Shaping a nanobody against a Helicobacter pylori phosphatase

The surface this nanobody covers runs along a helix, through a loop and onto the exposed edge of a strand, mixing charged side chains with hydrophobic patches. It belongs to D-glycero-beta-D-manno-heptose-1,7-bisphosphate 7-phosphatase from Helicobacter pylori. All structures and binding outcomes here are computed rather than measured.

The target sequence: MITTNKALFLDRDGIINIDRGYVSQKEDFEFQKGIFELLKHTKTLGYKLLLITNQSGINRGYYTLKDFEQLTEYLQESLLKELGFNLDGIYFCRHAPEENCACRKPKPSLILQAAKEHQICLERSFMIGDKESDMLAGLNAKVKNNLLLTQNPLKTPHSWIQCKNLKEMIDWIK

The starting nanobody: QVQLVESGGGMVQPGGSLRLSCAASGFTISEQYMSWVRRAPGKGPEWVSTIRRSGSSPSYAESVEGRFTISRDNAKNTLYLQMNSLKPEDTALYYCAKLVFFPPSGFRSYWGQGTQVTVSS

Predicted complex (target, then binder):
């Protein structure tokens, strides 16, 4: 019997919520169009839902770890109310890029940590994001399926799939 | 080790009452966001109620508002759901849930195994 789980790894800003830059307060948190449908589809197929987010605003001093914790609680309560379930795990890097840390995407370490803690088979899993660093983090972790949300898809072949909206991503997640 | 254990379920007639408990270990429940979620036979999960930090009001699903009350006892480290005026559609497996911070960089959702509530004649 297979005991290894499959996961959707997802970014927060630009995927779950509209990216307004350093979103830290619930008043600035607006859910992305189509995210509830994507999460419901994915959960119904038996995926763990694992958030992987760069939060450099913490170490830049724009908001605190407590601010991030409170917004994360608001996110999780909102998903419970809307869907009856929420994210299974949240993993974040608080470092600014110049700190040269071990955890910031495109480094894979948060994905690998989440996969270990949730017993994830990366070969059966998806990573979605809206930045190249998300795709590289997924590839570096050896996540099988990497989907980029972009309005300007490149014509040349890529190591990841390009989607214009979250509805297209639903069609790829089986 | 974080653990949530629900209890207090059972069989009850329509119009009756039950009090569910969720005993927490591995963290202190004071000031924590905690929730009740239920799963009725053949249906997906449904959010029931959330208790928030002190000074903030709890929230309830429309279907249970006015009939259910969420509370906690910090001395016993236990979350409660008082369920009054029970109806057959309240029949479900009831779970408590909590988001737990694991420093330096992670949060994980924890769920109990659930307690069964059955409302029938």
């Amino acid at each position: 019997m297979i005991t290894t789980n499959k996961a959707l790894f997802l970014d927060r800003d630009g995927i779950i919520n509209i990216d307004r830059g350093y979103v830290s307060q619930k008043e600035d948190f607006e859910f992305q169009k189509g995210i509830f449908e994507l999460l419901k589809h994915t959960k119904t197929l038996g995926y763990k839902l694992l958030l992987i987010t760069n939060q450099s605003g913490i170490n830049r001093g724009y908001y605190t770890l407590k601010d991030f914790e409170q917004l994360t609680e608001y996110l999780q309560e909102s998903l419970l109310k809307e869907l009856g379930f929420n994210l299974d795990g949240i993993y974040f890097c608080r470092h600014a890029p110049e700190e040269n840390c071990a955890c910031r995407k495109p480094k894979p370490s948060l994905i690998l940590q989440a996969a270990k803690e949730h017993q994830i088979c990366l070969e059966r899993s998806f990573m979605i994001g809206d930045k190249e660093s998300d795709m590289l983090a997924g590839l570096n972790a050896k996540v099988k399926n990497n989907l980029l949300l972009t309005q300007n898809p490149l014509k040349t072949p890529h190591s990841w799939i390009q989607c214009k909206n979250l509805k297209e991503m639903i069609d790829w997640i089986k | 080790q974080v653990q949530l254990v629900e209890s207090g379920g059972g069989m009850v007639q329509p119009g009756g009452s039950l009090r569910l408990s969720c005993a927490a270990s591995g963290f202190t429940i004071s000031e924590q966001y905690m929730s009740w979620v239920r799963r009725a036979p053949g249906k997906g999960p449904e959010w029931v109620s959330t208790i928030r930090r002190s000074g903030s009001s709890p929230s309830y699903a429309e279907s249970v508002e006015g009939r259910f009350t969420i509370s906690r006892d910090n001395a016993k480290n236990t979350l409660y759901l008082q369920m009054n005026s029970l109806k057959p559609e309240d029949t479900a497996l009831y779970y408590c849930a909590k988001l737990v911070f694991f420093p330096p960089s992670g949060f994980r959702s924890y769920w109990g195994q659930g307690t069964q509530v059955t409302v029938s004649s």

Numbering is sequential along each chain, with no antibody scheme. Each candidate is made from and compared with the working design, the best so far.

Could changing threonine 50 to asparagine and serine 59 to tryptophan weaken the interaction? Yes, predicted binding falls sharply. Both original residues sit in the second binding loop, CDR2, and meet target Glu77, the serine through a hydrogen bond. The candidate cannot be placed reliably, so its contacts offer no explanation.

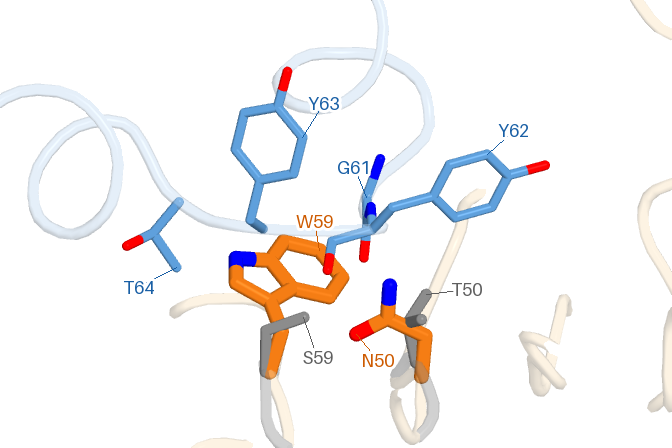
Threonine 50 to asparagine and serine 59 to tryptophan, old binder overlaid on the new pose, with old side chains gray, new ones orange and target Gly61 through Thr64 blue. These views use one predicted model apiece and draw its polar contacts as dashes; the description keeps to bonds found in a majority of the models.

Would tyrosine 33 to asparagine with serine 105 to tryptophan make binding weaker or stronger? Weaker, most likely. In CDR3, Trp105 keeps the backbone bond to target Phe92 and adds packing against Tyr91, Gln113 and Glu117. In CDR1, however, Asn33 only grazes target Glu73, where the tyrosine rested. Losing that ring may outweigh the gains.

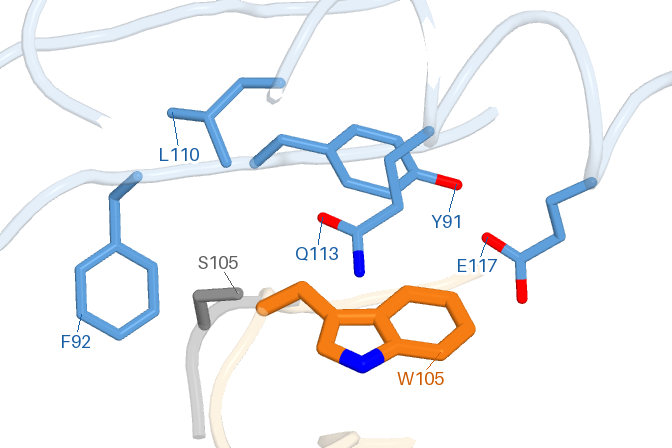
Serine 105 to tryptophan beside target Tyr91, Phe92, Gln113 and Glu117.

How do phenylalanine 107 to isoleucine, arginine 108 to glutamine and serine 109 to asparagine alter the interaction? It is predicted to be greatly diminished. In CDR3, Ile107 loses the ring's contacts with target Phe68, Glu69 and Phe92, while Gln108 still meets target His118. Hydrogen bonds to the target backbone at Leu87, Asp88 and Ile90 give way to bonds with Asn86 and Gly89, suggesting disturbed pairing along the strand edge.

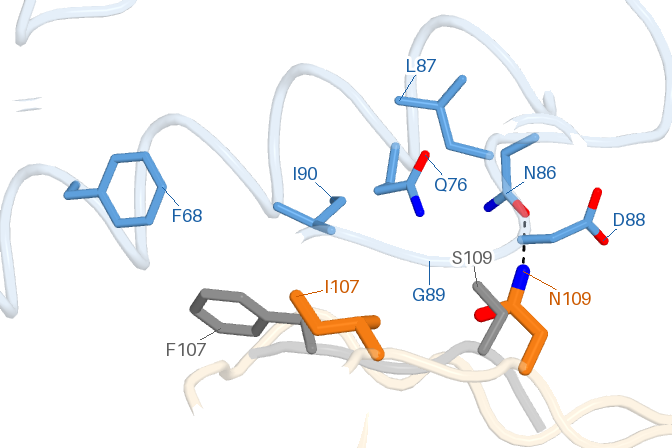
Phenylalanine 107 to isoleucine and serine 109 to asparagine, with target Phe68 and Asn86 through Ile90.

Would arginine 53 to asparagine and serine 109 to glycine make a stronger or weaker candidate? Far weaker, the prediction suggests, with no dependable pose. Originally, Arg53 in CDR2 forms a salt bridge with target Glu73, and Ser109 bonds to target Leu87 and Asp88. Flexible glycine might loosen that pairing, though its effect is not isolated.

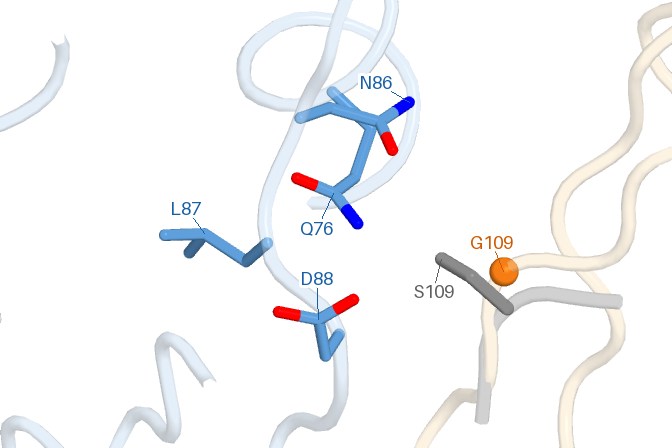
Serine 109 to glycine near target Gln76, Asn86, Leu87 and Asp88.

Could leucine 99 to phenylalanine and glycine 106 to serine weaken binding? Unlikely; a slight gain is predicted, and both CDR3 substitutions enter the working design. Leucine lies against target Gln76, whereas the broader ring also reaches Thr72 and Glu73. Ser106 turns a glancing touch on target Tyr91 into packing. Either could improve the fit.

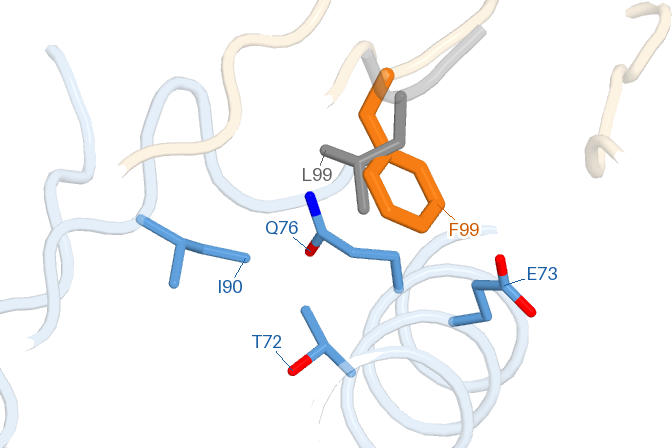
Leucine 99 to phenylalanine among target Thr72, Glu73, Gln76 and Ile90.

Would arginine 53 to glycine, serine 54 to alanine and arginine 108 to threonine bind more weakly or more strongly? Probably neither; the predictions are roughly equal, and the working design stays. Binder position 54 has no lasting contact either way, while Thr108 hydrogen-bonds to target Lys48 and His118, where arginine only skimmed the surface. The pose shifts and binder Arg52 takes over the salt bridge to target Glu73, perhaps compensating for the lost Arg53.

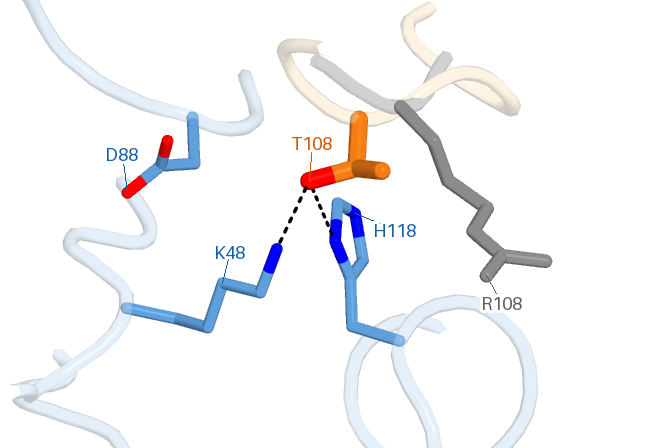
Arginine 108 to threonine near target Lys48, Asp88 and His118, with the old binder overlaid on the new pose.

What do tyrosine 33 to phenylalanine and arginine 108 to threonine do to the interaction? They are predicted to enhance it, and both carry forward. Phe33 keeps the packing on target Glu73 and Glu77 and adds Gln76, so the ring may settle better without its hydroxyl. Thr108, like the arginine, hardly engages the target here. The contacts point toward Phe33 without proving it responsible.

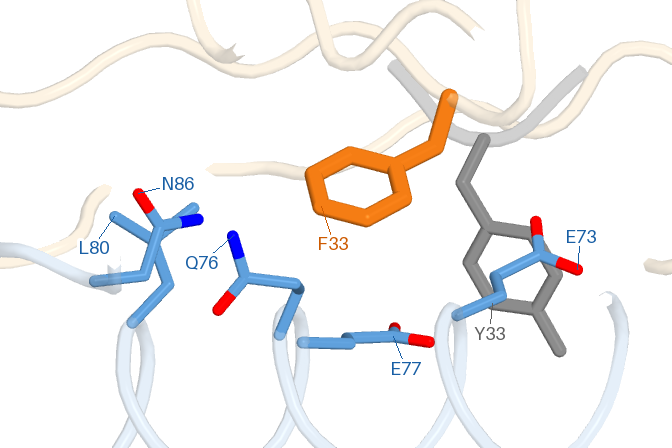
Tyrosine 33 to phenylalanine beside target Glu73, Gln76, Glu77 and Leu80.

Is a candidate with serine 35 to tryptophan, phenylalanine 99 to histidine and phenylalanine 107 to tyrosine stronger or weaker? Weaker, by prediction. Trp35 in CDR1 packs against target Leu80 and Asn86, where serine offered little, and Tyr107 retains most of the old ring's contacts. But the smaller, more polar His99 only brushes target Thr72, Glu73, Gln76 and Ile90, a plausible cost.

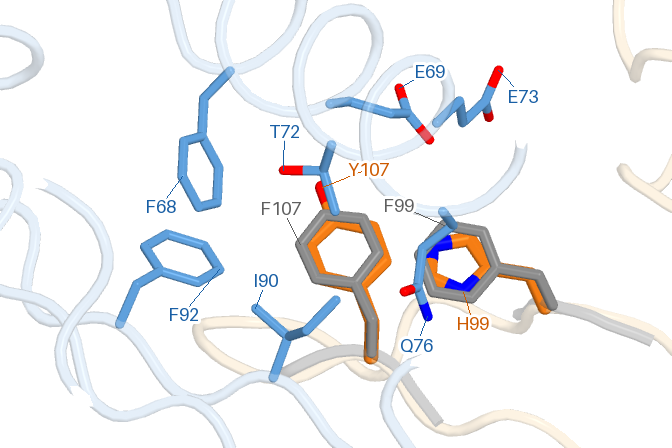
Phenylalanine 99 to histidine and phenylalanine 107 to tyrosine, with target Phe68, Thr72, Gln76 and Ile90.

Could phenylalanine 101 to leucine and serine 109 to threonine weaken binding? Unlikely; it is expected to stay similar, and neither is adopted here. Leu101 in CDR3 keeps target Glu69 but loses Leu65 and Phe92. Thr109 drops a bond to target Gln76 yet preserves those to Asn86, Leu87 and Asp88, as suits a side chain that retains a hydroxyl.

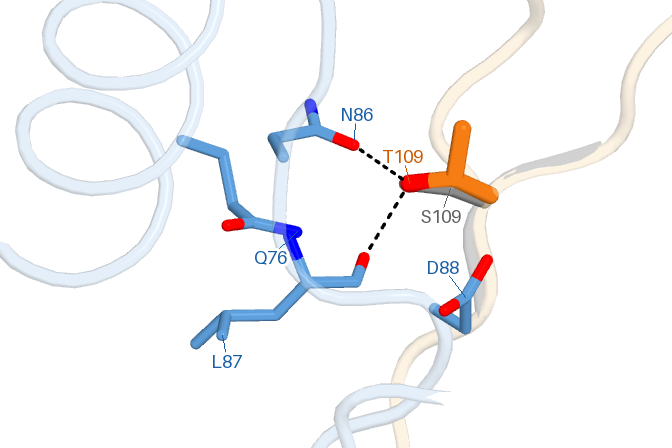
Serine 109 to threonine beside target Gln76, Asn86, Leu87 and Asp88.

Would serine 59 to aspartate with phenylalanine 107 to valine loosen or tighten binding? Probably neither; modelled binding is about level, so the working design stands. The pose shifts, and Val107 holds none of the ring's contacts. Asp59 turns a faint contact with target Lys81 into a salt bridge, which may compensate, although it also approaches the target's like-charged Glu77.

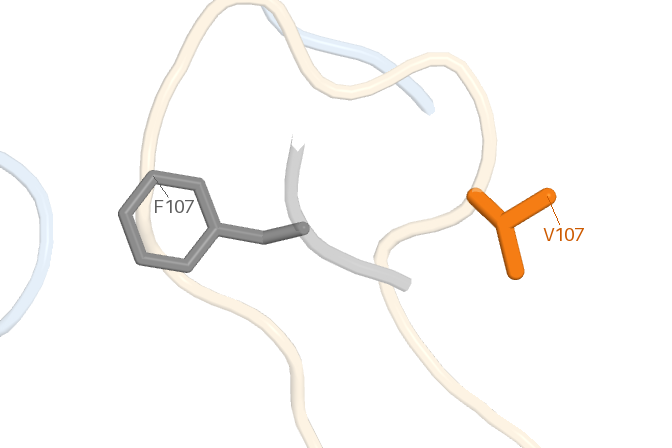
Phenylalanine 107 to valine, with the old binder overlaid on the new pose and no target residue near enough to draw.

How do arginine 52 to tyrosine and phenylalanine 107 to alanine affect the interaction? They leave it essentially unaltered in the prediction and are set aside. Ala107 loses the ring's packing but keeps the backbone bond to target Ile90. Tyr52 trades a salt bridge with target Glu77 for hydrogen bonds to Glu77 and Lys81. Removing a positive charge beside that lysine may offset the lost packing.

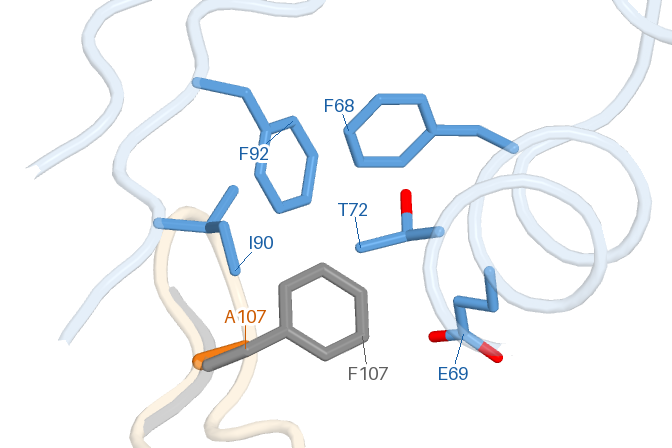
Phenylalanine 107 to alanine among target Phe68, Glu69, Thr72, Ile90 and Phe92.

Would phenylalanine 99 to leucine and phenylalanine 107 to tyrosine give a stronger or weaker candidate? Much weaker, as computed. Leu99 keeps target Ile90 but loses Thr72, Glu73 and Gln76, while Tyr107 loses target Phe68 and Thr72. Poorer coverage of the helix seems the likely cause, and either substitution could contribute.

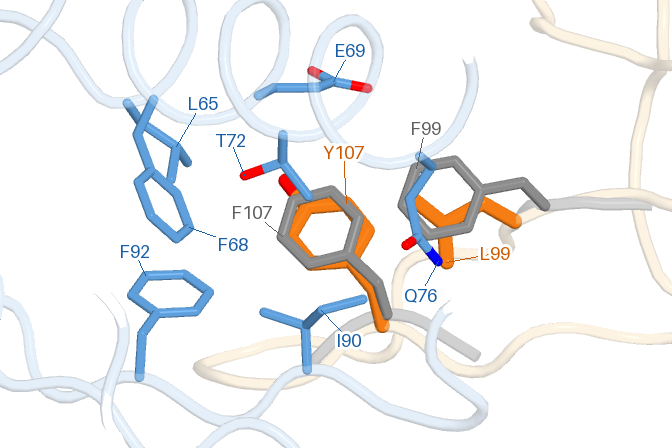
Phenylalanine 99 to leucine and phenylalanine 107 to tyrosine, with target Phe68, Thr72, Gln76 and Ile90.

Could threonine 50 to histidine and phenylalanine 107 to isoleucine weaken the interaction? Yes, a large loss is predicted. His50 hydrogen-bonds to target Glu77, which threonine scarcely reached, but binder Phe33 loses its packing there and on Gln76. Ile107 packs only against target Ile90 and adds a backbone bond to Gly89. Since candidates with valine or alanine here hold level, losing the ring is probably not the whole explanation.

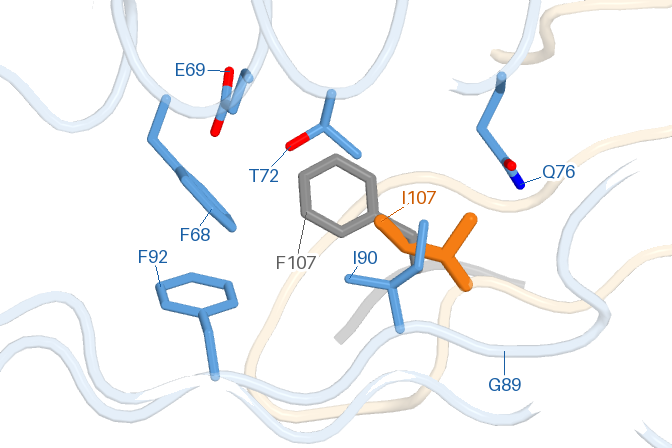
Phenylalanine 107 to isoleucine near target Phe68, Thr72, Gly89, Ile90 and Phe92.

Would glutamine 32 to tyrosine with phenylalanine 99 to serine make binding weaker or stronger? Far weaker is the prediction, and no trustworthy pose emerges. In the working design, both Gln32 of CDR1 and Phe99 rest against target Glu73. Small, polar serine probably cannot fill the ring's place, though the tyrosine may also interfere.

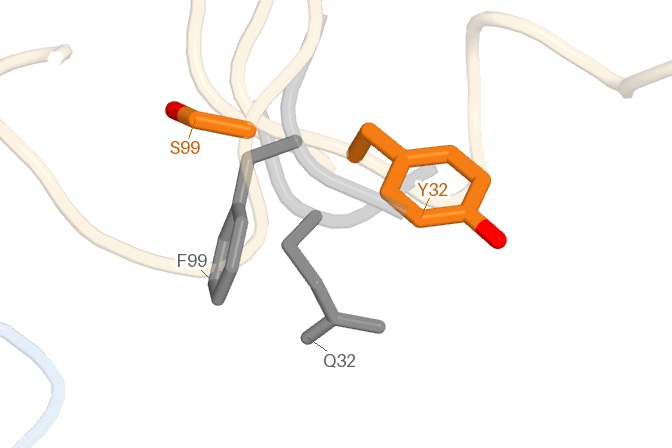
Glutamine 32 to tyrosine and phenylalanine 99 to serine, with the old binder overlaid on the new pose and no target residue within drawing range.

How do glycine 55 to aspartate, threonine 108 to arginine and serine 109 to threonine alter the interaction? It is predicted to be enhanced, and all three are kept. Arg108 replaces threonine's marginal contacts with packing on target His118 and a hydrogen bond to the Glu117 backbone, so its reach may help. Thr109 again loses target Gln76 but preserves the loop bonds, while position 55 in CDR2 makes no stable contact before or after. No single substitution can take the credit.

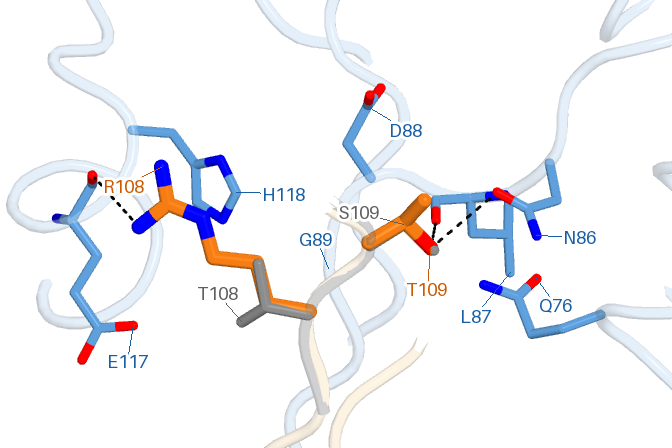
Threonine 108 to arginine and serine 109 to threonine, with target Asn86, Leu87, Asp88, Glu117 and His118.

This candidate is the best overall, with a confidently modelled interface and far better predicted binding than the start. It carries the new residues Phe33, Asp55, Phe99, Ser106 and Thr109, with Arg108 restored.

The final sequence: QVQLVESGGGMVQPGGSLRLSCAASGFTISEQFMSWVRRAPGKGPEWVSTIRRSDSSPSYAESVEGRFTISRDNAKNTLYLQMNSLKPEDTALYYCAKFVFFPPSSFRTYWGQGTQVTVSS

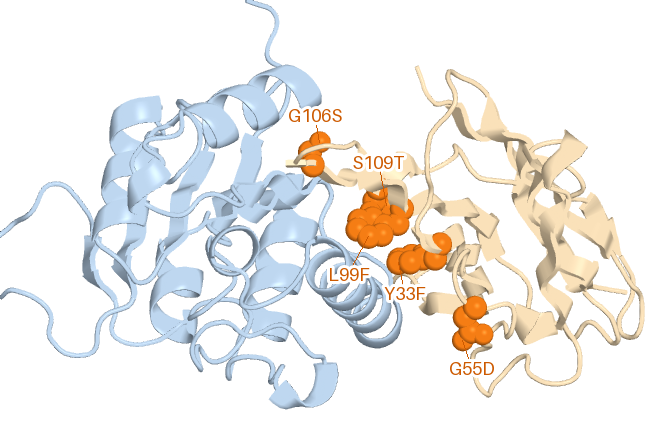
The final complex, with the target pale blue, the binder pale orange and side chains that differ from the start as orange spheres.

The predictions favor phenylalanines at binder positions 33 and 99, covering the target helix from Thr72 to Leu80, with framework Trp47 and Trp111 also meeting that leucine. They favor CDR3 backbone bonds from positions 105, 107 and 109 to target Phe92, Ile90 and Asp88, with serine or threonine at 109. Binder Ser106 and Arg108 add contacts with target Tyr91 and His118. The binder's Phe101 and Phe107 cover a hydrophobic patch, although some combinations do as well without one of them.

The substitutions to avoid, all tested only alongside others, are those that put smaller or more polar residues at binder positions 33 or 99, remove the hydroxyl at 109, enlarge Thr50, or place isoleucine or tyrosine at 107.